Biochemist: The target is a putative Se/S carrier protein-like domain-containing protein from Bacillota, possibly a single domain of it: MATEDCVIIFPNITYAMKFERKIKETNISVKMIPVPRSISSSCGVCGKFDCANETEIEKLCQEADVRHDGIYRVYKEK

The starting binder is an antibody Fv: VH: EVQLLESGGGLVQPGGSLRLSCAASGFDIEYADMMWVRQAPGKGLEWVSGINGEGDSTVYADSVKGRFTISRDNSKNTLYLQMNSLRAEDTAVYYCAYKSIGRSPRSGFDIWGQGTMVTVSS VL: DIQMTQSPSTLSASVGDRVTITCRASQSIFIYLAWYQQKPGKAPKLLIYKASNLQSGVPSRFSGSGSGTEFTLTISSLQPDDFATYYCQQNSDGYTFGQGTKVEIK

This is the structural model for those sequences.
Amino acid sequence: MATEDCVIIFPNITYAMKFERKIKETNISVKMIPVPRSISSSCGVCGKFDCANETEIEKLCQEADVRHDGIYRVYKEK
Amino acid sequence: EVQLLESGGGLVQPGGSLRLSCAASGFDIEYADMMWVRQAPGKGLEWVSGINGEGDSTVYADSVKGRFTISRDNSKNTLYLQMNSLRAEDTAVYYCAYKSIGRSPRSGFDIWGQGTMVTVSS
Amino acid sequence: DIQMTQSPSTLSASVGDRVTITCRASQSIFIYLAWYQQKPGKAPKLLIYKASNLQSGVPSRFSGSGSGTEFTLTISSLQPDDFATYYCQQNSDGYTFGQGTKVEIK
């Protein structure tokens, strides 16, 4: 099955860094990358992850008070 | 620039069949999460069926399982709803709806068609 | 199918009132709830997705909250354009709607 990649974007670098710290306490694979050009974001860094983890990512943000500006699907083949 | 246009509605007798079409423009239907929703005259919205992007995973409301089939034809950029064994209770305006490309999997549906009327009457 | 129950079914209000509509799911849907506005003869319009995210172009007087099984749509100060029927929809397993809440002018 083709994978769907998702990115989570943030209002500023402070929340991106908070997210990175909190995600490292989990087993969820997330790569911090530059925001894709197709997405408008206040912060130039986003977290890329498998969309199957969307619910776990949203729960982590809710529980840890990590503010974010949304999750977006990105379709590509490596 | 994204548009949806439903067609194929009309008058049909109970037990009959009808195929609705939803022509898409401004996006490739192959990667789209889409659904059919109906609304009987003077009544609320009722979800009918959905189809997810890659993999063509389909889901149906209990009220239509076994009678309706959702499908798409990527070459025509068109979503279909095949309706069989129609009943008076299926009389409604049928809408198709689309979740814009780039939205996360469980976001809402932001693009809707105008609807097509299906009347099931003897 | 997950059942969605809205309350109230009908609400009479005046311009400027704070309006609150609730939606309950028959099982947990986490935050996967959308709110739609519909006017007679028109297709529904998305207002809120994932419980609390405001759709682009929707006025900031609309807000949503909730998680699990209980959700709320709030209009902070009702405007003439807001007299319509409102629907919640779960996006967790299928896409079932609540029965609708009609907001009428008093």
């Amino acid at each position: 099955m083709a994978t769907e990649d998702c990115v989570i974007i943030f209002p500023n670098i402070t929340y991106a860094m908070k997210f990175e710290r909190k995600i490292k306490e989990t087993n969820i694979s997330v790569k911090m990358i530059p925001v894709p050009r197709s997405i408008s974001s206040s912060c130039g860094v986003c977290g890329k992850f498998d969309c199957a983890n969307e619910t776990e990512i949203e729960k982590l943000c809710q529980e840890a008070d990590v503010r974010h500006d949304g999750i977006y699907r990105v379709y590509k083949e490596k | 620039e994204v548009q949806l246009l439903e067609s194929g509605g009309g008058l049909v007798q109970p037990g009959g069949s009808l195929r609705l079409s939803c022509a898409a423009s401004g996006f490739d239907i192959e990667y789209a999460d889409m659904m059919w929703v109906r609304q009987a005259p003077g009544k609320g919205l009722e979800w009918v069926s959905g189809i997810n992007g890659e993999g063509d995973s389909t889901v149906y409301a209990d009220s239509v399982k076994g009678r309706f089939t959702i499908s798409r034809d990527n070459s025509k950029n068109t979503l279909y709803l095949q309706m069989n064994s129609l009943r008076a209770e299926d009389t409604a305006v049928y809408y198709c709806a689309y979740k814009s490309i780039g939205r996360s999997p469980r976001s809402g549906f932001d693009i809707w068609g105008q609807g097509t009327m299906v009347t099931v009457s003897s | 199918d997950i059942q969605m129950t809205q309350s109230p079914s009908t609400l009479s209000a005046s311009v400027g009132d704070r309006v609150t509509i609730t939606c309950r799911a028959s099982q947990s849907i986490f935050i996967y709830l959308a709110w739609y506005q519909q006017k007679p003869g028109k297709a529904p319009k998305l207002l809120i997705y994932k419980a609390s995210n405001l759709q682009s172009g929707v006025p900031s007087r609309f807000s949503g909250s909730g998680s699990g099984t209980e959700f709320t749509l709030t209009i902070s100060s009702l405007q003439p354009d807001d007299f319509a029927t409102y629907y919640c929809q779960q996006n967790s397993d299928g896409y079932t709607f609540g029965q609708g809440t009609k907001v009428e002018i008093k």

Where do they meet?

Structural biologist: Every structure and binding outcome here is a computed prediction, not a measurement. Numbering is sequential along each chain, and binder residues carry VH or VL.

The site is a target strand and a neighbouring helix. In CDR-H3, VH Gly102 pairs backbones with target strand residue Arg73, VH Ser104 hydrogen-bonds to target Glu54 and touches Ile71, and VH Pro105 rests against target Cys51, Glu54 and Arg73. VH Asp33 forms a salt bridge with that arginine. Along the helix, VL Phe30, Ile31 and Tyr32 cover target Thr55, Glu58 and Lys59, while VL Lys50 pairs with the charges of target Glu54 and Glu58.

Biochemist: What does VH Ser104 to Leu do?

Structural biologist: The design is less likely to bind, by the model. Leucine lacks a hydroxyl to offer target Glu54, which may matter, but the variant cannot be placed reliably enough to tell. The start remains the current lead.

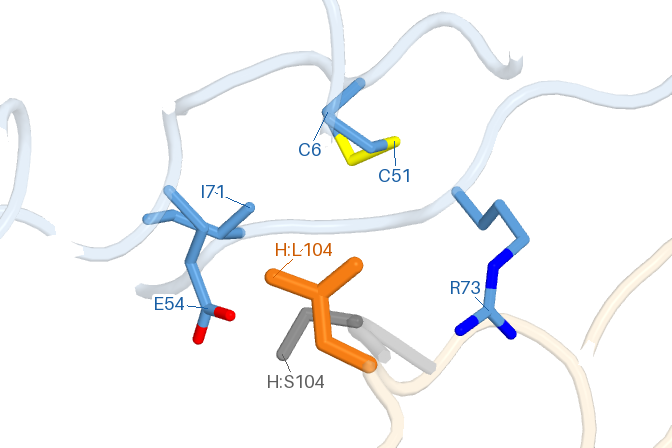
VH Ser104 to Leu near target Glu54, Ile71 and Arg73, with the old side chain gray, the new one orange and target residues blue. Each close-up shows one of several predicted models, with close polar atoms joined by dashes; the text follows the consensus of the predictions, so the two can differ.

Biochemist: And VH Ser104 to Leu together with VH Pro105 to Ser?

Structural biologist: By the model, this pair is more likely to bind, and it becomes the current lead. VH Leu104 lies against target Gly70 and Tyr72, while VH Ser105 hydrogen-bonds to target Glu54 and pairs backbones with Ile71. The backbone bond to target Arg73 passes to VH Arg103. VH Glu54 reaches target Tyr75 and VL Phe30 reaches target Gln62, although VL Lys50 loses target Glu54 and VL Tyr32 loses its packing against target Thr55.

Proline has no backbone NH and restricts the chain, so replacing it may let the loop realign and accommodate leucine. The gain belongs to the pair, since the serine is untested alone.

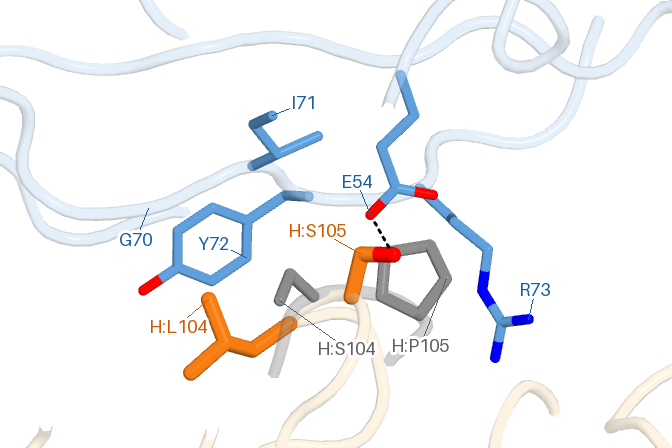
VH Ser104 to Leu and Pro105 to Ser by target Glu54, Gly70, Ile71 and Tyr72, with the old binder laid onto the new pose.

Biochemist: The next step combines VH Asn52 to Ser in CDR-H2 with VH Gly102 to Pro and Ser105 to Gln.

Structural biologist: Binding becomes more likely in the model, and all three changes carry forward. VH Gln105 keeps the backbone bond to target Ile71, hydrogen-bonds to target Glu54 and Arg73, and fits against these residues plus Cys6 and Tyr72. Its longer amide side chain seems suited to spanning helix and strand. VH Arg106 settles against target Glu54, and VL Tyr32 recovers its packing. VH Ser52 makes no lasting contact, and VH Pro102 only grazes target Tyr72, though it might stiffen the loop. No single change is isolated.

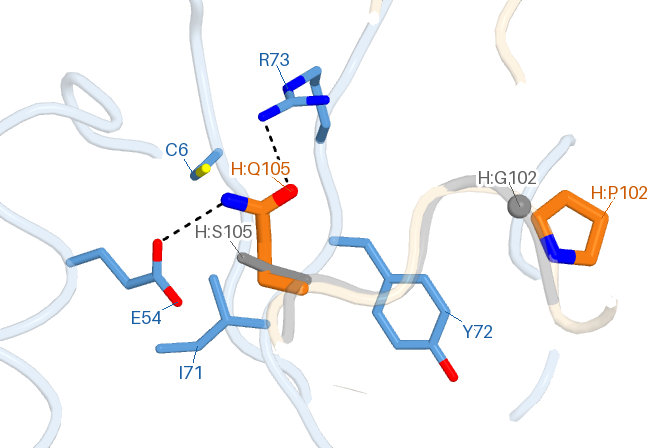
VH Ser105 to Gln and Gly102 to Pro with target Cys6, Glu54, Ile71, Tyr72 and Arg73.

Biochemist: What about VH Ile101 to Asp and Arg106 to His, both in CDR-H3?

Structural biologist: That design is less likely to bind, by the model, and is dropped. VH Arg106 forms a salt bridge with target Glu54, where histidine offers only a hydrogen bond. VH Asp101, like the isoleucine, just brushes target Tyr72, and packing is lost at target Gly70, Thr55 and Glu58. A more negative loop may be a poorer match for the acidic helix.

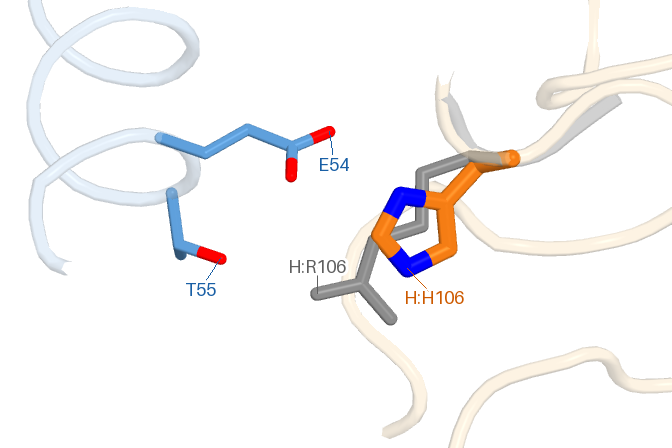
VH Arg106 to His beside target Glu54 and Thr55.

Biochemist: How do VH Glu54 to Pro, Arg103 to Leu and Leu104 to Ser fare?

Structural biologist: The model makes this combination far less likely to bind. In CDR-H2, VH Pro54 still meets target Tyr75. VH Leu103, however, only skims the strand here, without the arginine's backbone bond. VH Ser104 leaves target Gly70 and Tyr72 to bond with Glu54 and Ile71, while VH Gln105 loses target Glu54 and Cys6. The serine may be competing with the glutamine, but the changes cannot be separated. The current lead stays.

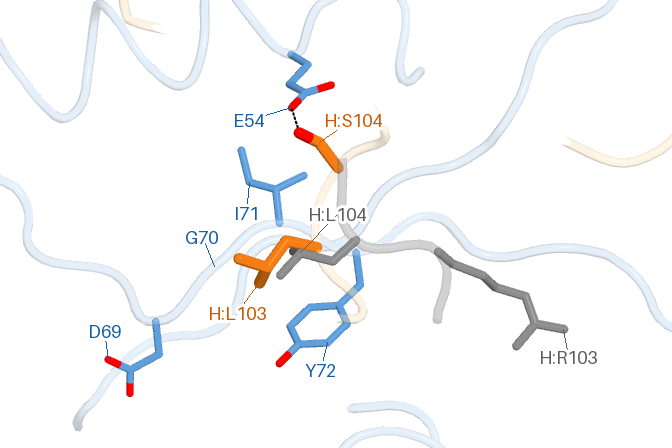
VH Arg103 to Leu and Leu104 to Ser near target Glu54, Ile71 and Tyr72, with the old binder laid onto the new pose.

Biochemist: Then VH Gln105 to Asp, with VL Ile31 to Tyr in CDR-L1?

Structural biologist: Far less likely to bind, by the model, so neither is kept. There is no dependable structure to interpret. Aspartate is shorter than glutamine and could put a negative charge beside target Glu54, while tyrosine might crowd target Glu58, where the isoleucine sits.

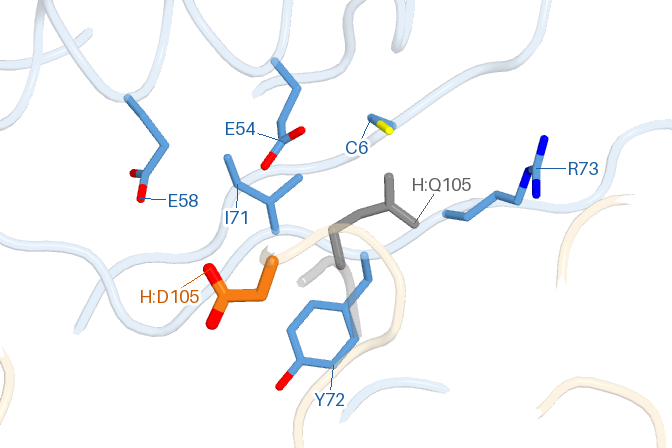
VH Gln105 to Asp among target Cys6, Glu54, Ile71 and Arg73.

Biochemist: What follows from VH Ile101 to His and Leu104 to Val?

Structural biologist: Predicted binding is much less likely, and the current lead holds. VH His101 has no stable partner. VH Val104 keeps target Tyr72 but misses Gly70, and VH Arg103 stops resting against target Tyr72 and Arg73. Valine is shorter and branches nearer the backbone, so it may seat the loop less well, though the histidine could contribute.

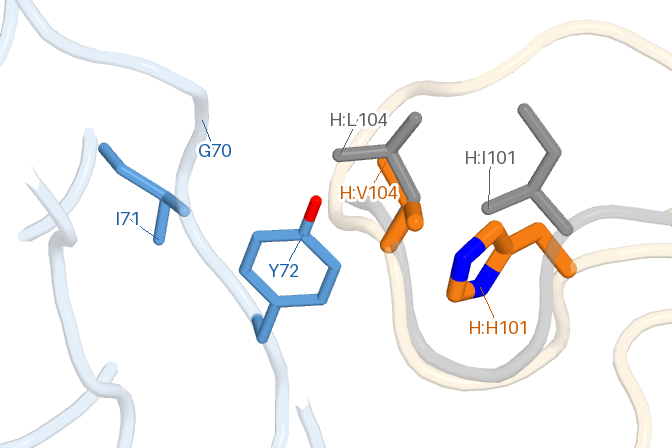
VH Leu104 to Val and Ile101 to His by target Gly70, Ile71 and Tyr72.

Biochemist: Suppose VH Leu104 to Val comes with VH Ser52 to Arg and VL Phe30 to Tyr.

Structural biologist: This too is far less likely to bind, by the model, and is set aside. VH Arg52 gains a salt bridge with target Glu4 but presses close to the like charge of target Arg73. VL Tyr30 stays on the helix and hydrogen-bonds to target Gln62, and VH Arg103 bonds to target Ser38. Meanwhile the valine again misses target Gly70, and VL Ile31 leaves target Glu58. Repulsion and poorer packing may outweigh the new bonds.

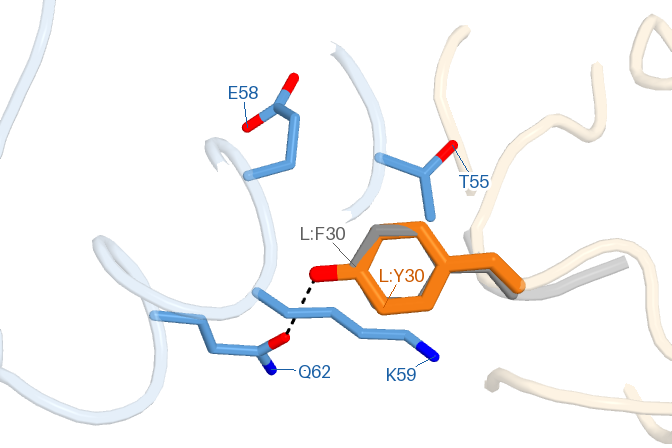
VL Phe30 to Tyr against target Thr55, Glu58, Lys59 and Gln62.

Biochemist: And VH Leu104 to Val with VH Arg106 to Lys?

Structural biologist: The modelled chance of binding falls sharply, leaving the current lead in place. Lysine preserves the positive charge that serves target Glu54, so keeping that charge is not enough here. The placement is too uncertain for contacts to explain more.

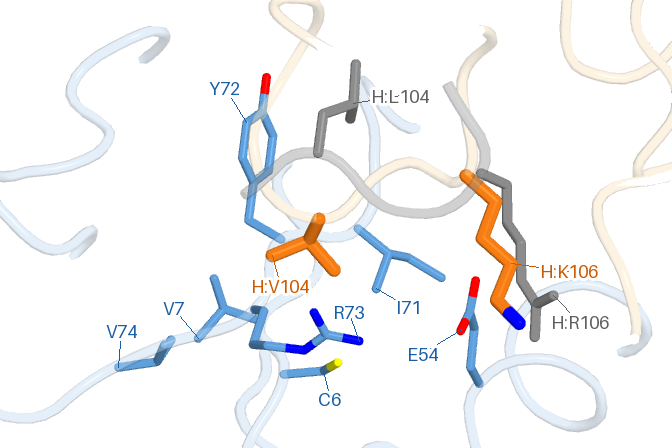
VH Leu104 to Val and Arg106 to Lys near target Glu54, Ile71 and Tyr72, with the variant laid onto the earlier design's pose.

Biochemist: The next step is VH Arg103 to Lys and Leu104 to Ile.

Structural biologist: By the model, it is far less likely to bind, and both are discarded. VH Lys103 retains the backbone bond to target Arg73 but not the arginine's packing against target Tyr72, Arg73 and Tyr75. VH Ile104, branched like valine, meets target Tyr72 without Gly70. VH Tyr31 loses its hydrogen bond to target Tyr75, VH Glu54 parts from that residue, and VL Ile31 leaves target Glu58. With charge and hydrophobicity conserved, shape seems to matter.

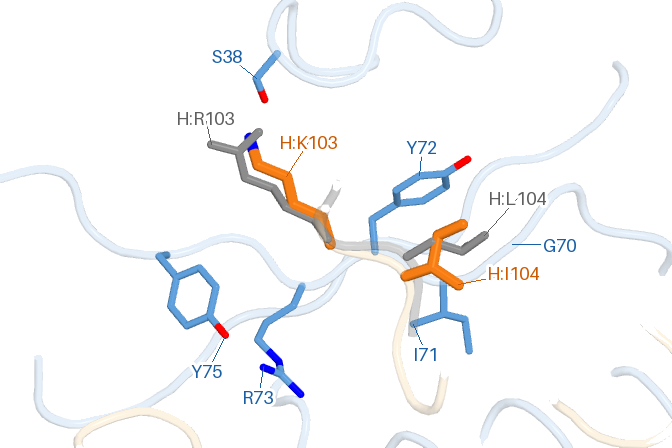
VH Arg103 to Lys and Leu104 to Ile with target Gly70, Tyr72, Arg73 and Tyr75.

Biochemist: What of VH Glu30 to Tyr and Asp33 to Thr, in CDR-H1, plus VH Arg106 to His?

Structural biologist: They leave the design less likely to bind, by the model, so the current lead stands. VH position 30 has no persistent contact either way. VH Thr33 gives up the salt bridge to target Arg73, and VH His106 reduces the one with target Glu54 to a hydrogen bond. Lost charge pairing is a plausible cause, though contacts at target Tyr75 and Thr55 also thin out.

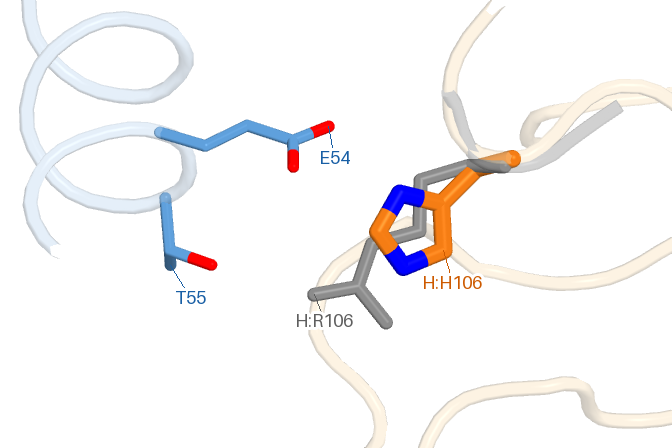
VH Arg106 to His next to target Glu54 and Thr55.

Biochemist: How about VH Tyr31 to Phe alone, in CDR-H1?

Structural biologist: It is about as likely to bind, by the model, and tyrosine stays. The ring still lies against target Tyr75, in the loop after the strand. A backbone hydrogen bond with that residue disappears, apparently at little cost.

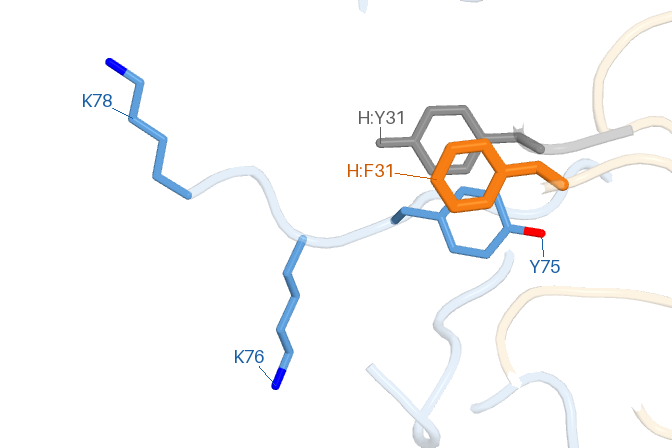
VH Tyr31 to Phe near target Tyr75, Lys76 and Lys78.

Biochemist: And VH Gln105 to Pro?

Structural biologist: Binding is far less likely in the model, so glutamine is retained. The new contacts cannot be trusted, but proline has neither the amide side chain to reach target Glu54 and Arg73 nor a backbone NH to offer target Ile71. This single change shows how much the prediction depends on this position.

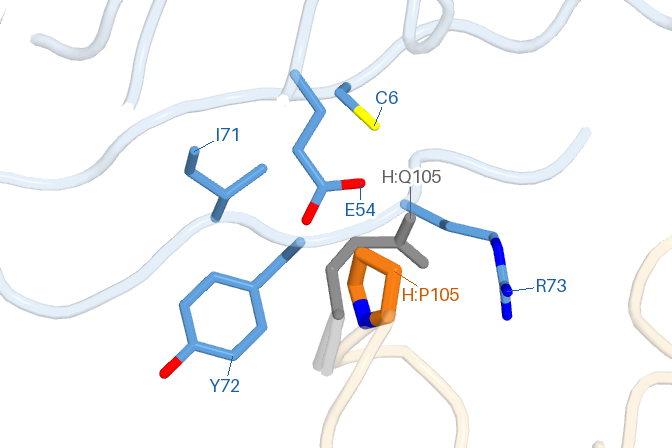
VH Gln105 to Pro amid target Cys6, Glu54, Ile71, Tyr72 and Arg73.

Biochemist: What happens with VH Tyr31 to Trp?

Structural biologist: The predicted likelihood of binding hardly moves, and the current lead is unchanged. Tryptophan also leans on target Tyr75 without the backbone bond, suggesting that aromatic rings of different sizes serve here.

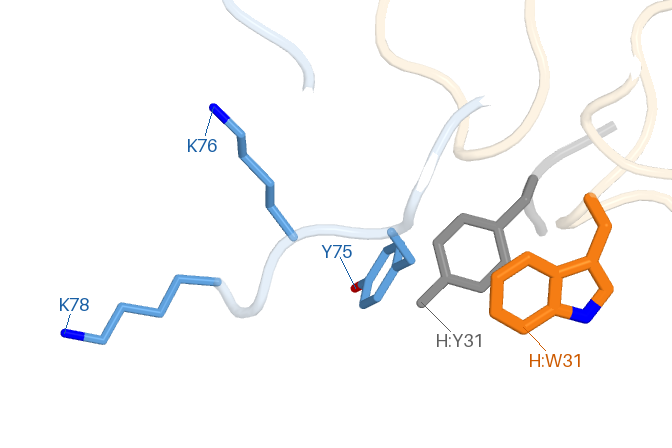
VH Tyr31 to Trp beside target Tyr75, Lys76 and Lys78.

Biochemist: Now take VH Tyr31 to Ser, VH Leu104 to Val and VL Tyr32 to His.

Structural biologist: Together they are far less likely to bind, by the model, and none is kept. No reliable arrangement emerges. They alter the partners of target Tyr75, of Gly70 and Tyr72, and of Thr55 at once, so the cause is unresolved.

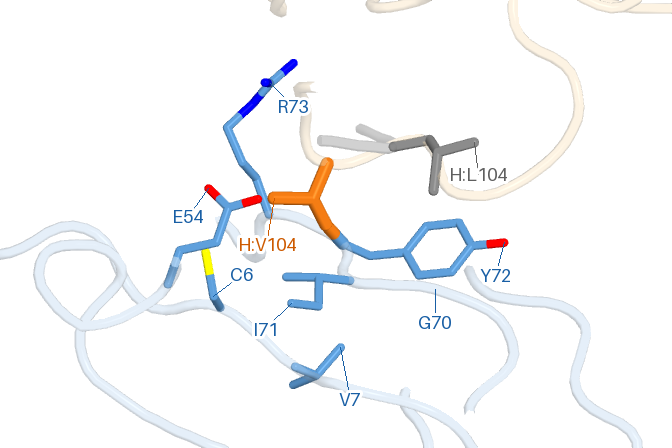
VH Leu104 to Val near target Gly70, Ile71 and Tyr72.

Biochemist: What does VL Phe30 to His do?

Structural biologist: The model finds binding about equally likely, so phenylalanine remains. The smaller, more polar ring keeps target Thr55 and Lys59 but lets go of Glu58 and Gln62, and VL Ile31 also loses target Glu58. Those contacts appear dispensable here.

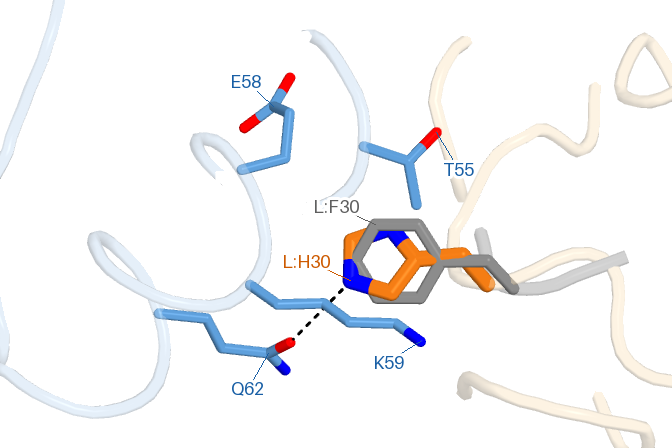
VL Phe30 to His with target Thr55, Glu58, Lys59 and Gln62.

Biochemist: And VH Arg103 to Leu by itself?

Structural biologist: This design is more likely to bind, by the model, and becomes the current lead. VH Leu103 keeps the backbone bond to target Arg73 and lies against Arg73 and Tyr75. It gives up target Tyr72, which VH Ile101 now meets fully, and the backbone bond of VH Tyr31 moves from target Tyr75 to Arg73. Leucine may preserve nonpolar contact while removing a positive charge beside the target's arginine. Its earlier poor showing probably reflects the changes that accompany it there.

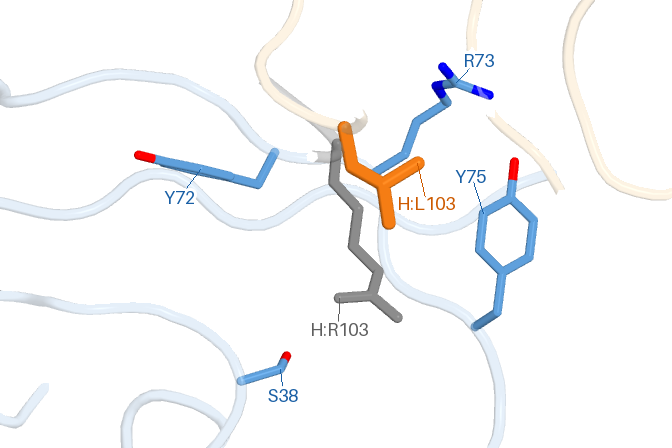
VH Arg103 to Leu by target Ser38, Tyr72, Arg73 and Tyr75.

Biochemist: From there, what about VH Ile101 to Asn and VL Phe30 to Trp?

Structural biologist: Much less likely to bind, by the model, and neither carries forward. Polar VH Asn101 scarcely reaches target Tyr72, and VH Tyr31 loses its bond to target Arg73. VL Trp30 keeps target Thr55, Lys59 and Gln62, but it and VL Ile31 lose target Glu58. That loss is tolerated with VL His30, so suspicion falls on the asparagine or on tryptophan's bulk.

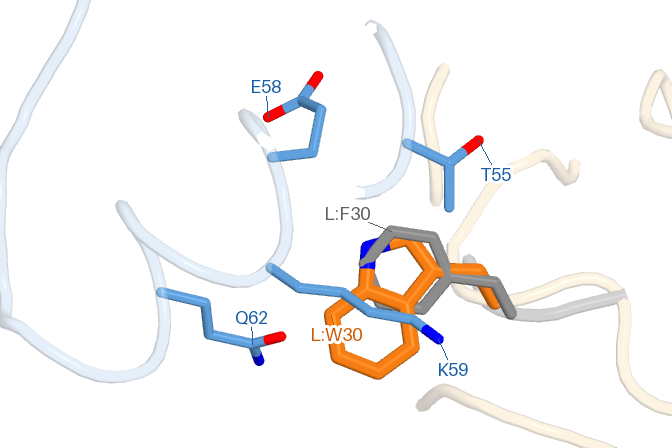
VL Phe30 to Trp against target Thr55, Glu58, Lys59 and Gln62.

Biochemist: Which design is best overall?

Structural biologist: The one carrying VH Asn52 to Ser, Gly102 to Pro, Arg103 to Leu, Ser104 to Leu and Pro105 to Gln, with VL unchanged. By the model, it is far more likely to bind than the start, and its interface is confidently predicted.

Its sequence is: VH: EVQLLESGGGLVQPGGSLRLSCAASGFDIEYADMMWVRQAPGKGLEWVSGISGEGDSTVYADSVKGRFTISRDNSKNTLYLQMNSLRAEDTAVYYCAYKSIPLLQRSGFDIWGQGTMVTVSS VL: DIQMTQSPSTLSASVGDRVTITCRASQSIFIYLAWYQQKPGKAPKLLIYKASNLQSGVPSRFSGSGSGTEFTLTISSLQPDDFATYYCQQNSDGYTFGQGTKVEIK

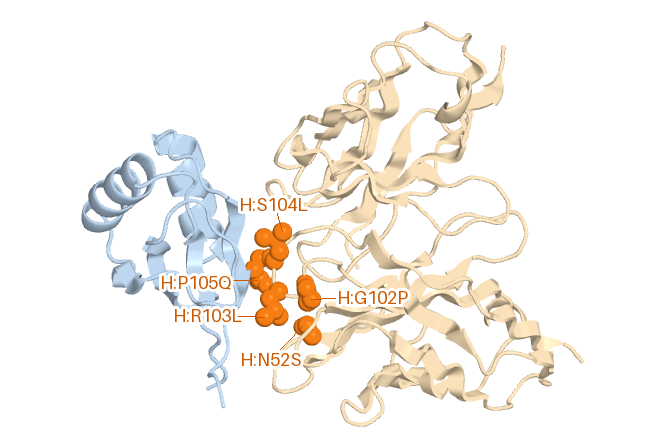
The whole final complex, with the target pale blue, the binder pale orange and side chains that differ from the start as orange spheres.

Biochemist: So what does this target want from a binder?

Structural biologist: The predictions favor a CDR-H3 that pairs backbones with target Ile71 and Arg73. VH Gln105 links strand to helix through a long, neutral, polar side chain, while nonpolar VH Ile101, Leu103 and Leu104 cover target Gly70, Tyr72, Arg73 and Tyr75. Opposite charges flank them: VH Asp33 for target Arg73, VH Arg106 for target Glu54 and VL Lys50 for target Glu58. The edges are more tolerant, accepting tyrosine, phenylalanine or tryptophan at VH 31, and phenylalanine or histidine at VL 30.

The predictions argue against proline at VH 105 in this loop. They also disfavor aspartate there, valine or isoleucine at VH 104, polar residues at VH 101 and giving up the VH salt bridges, although that evidence comes only from combined changes.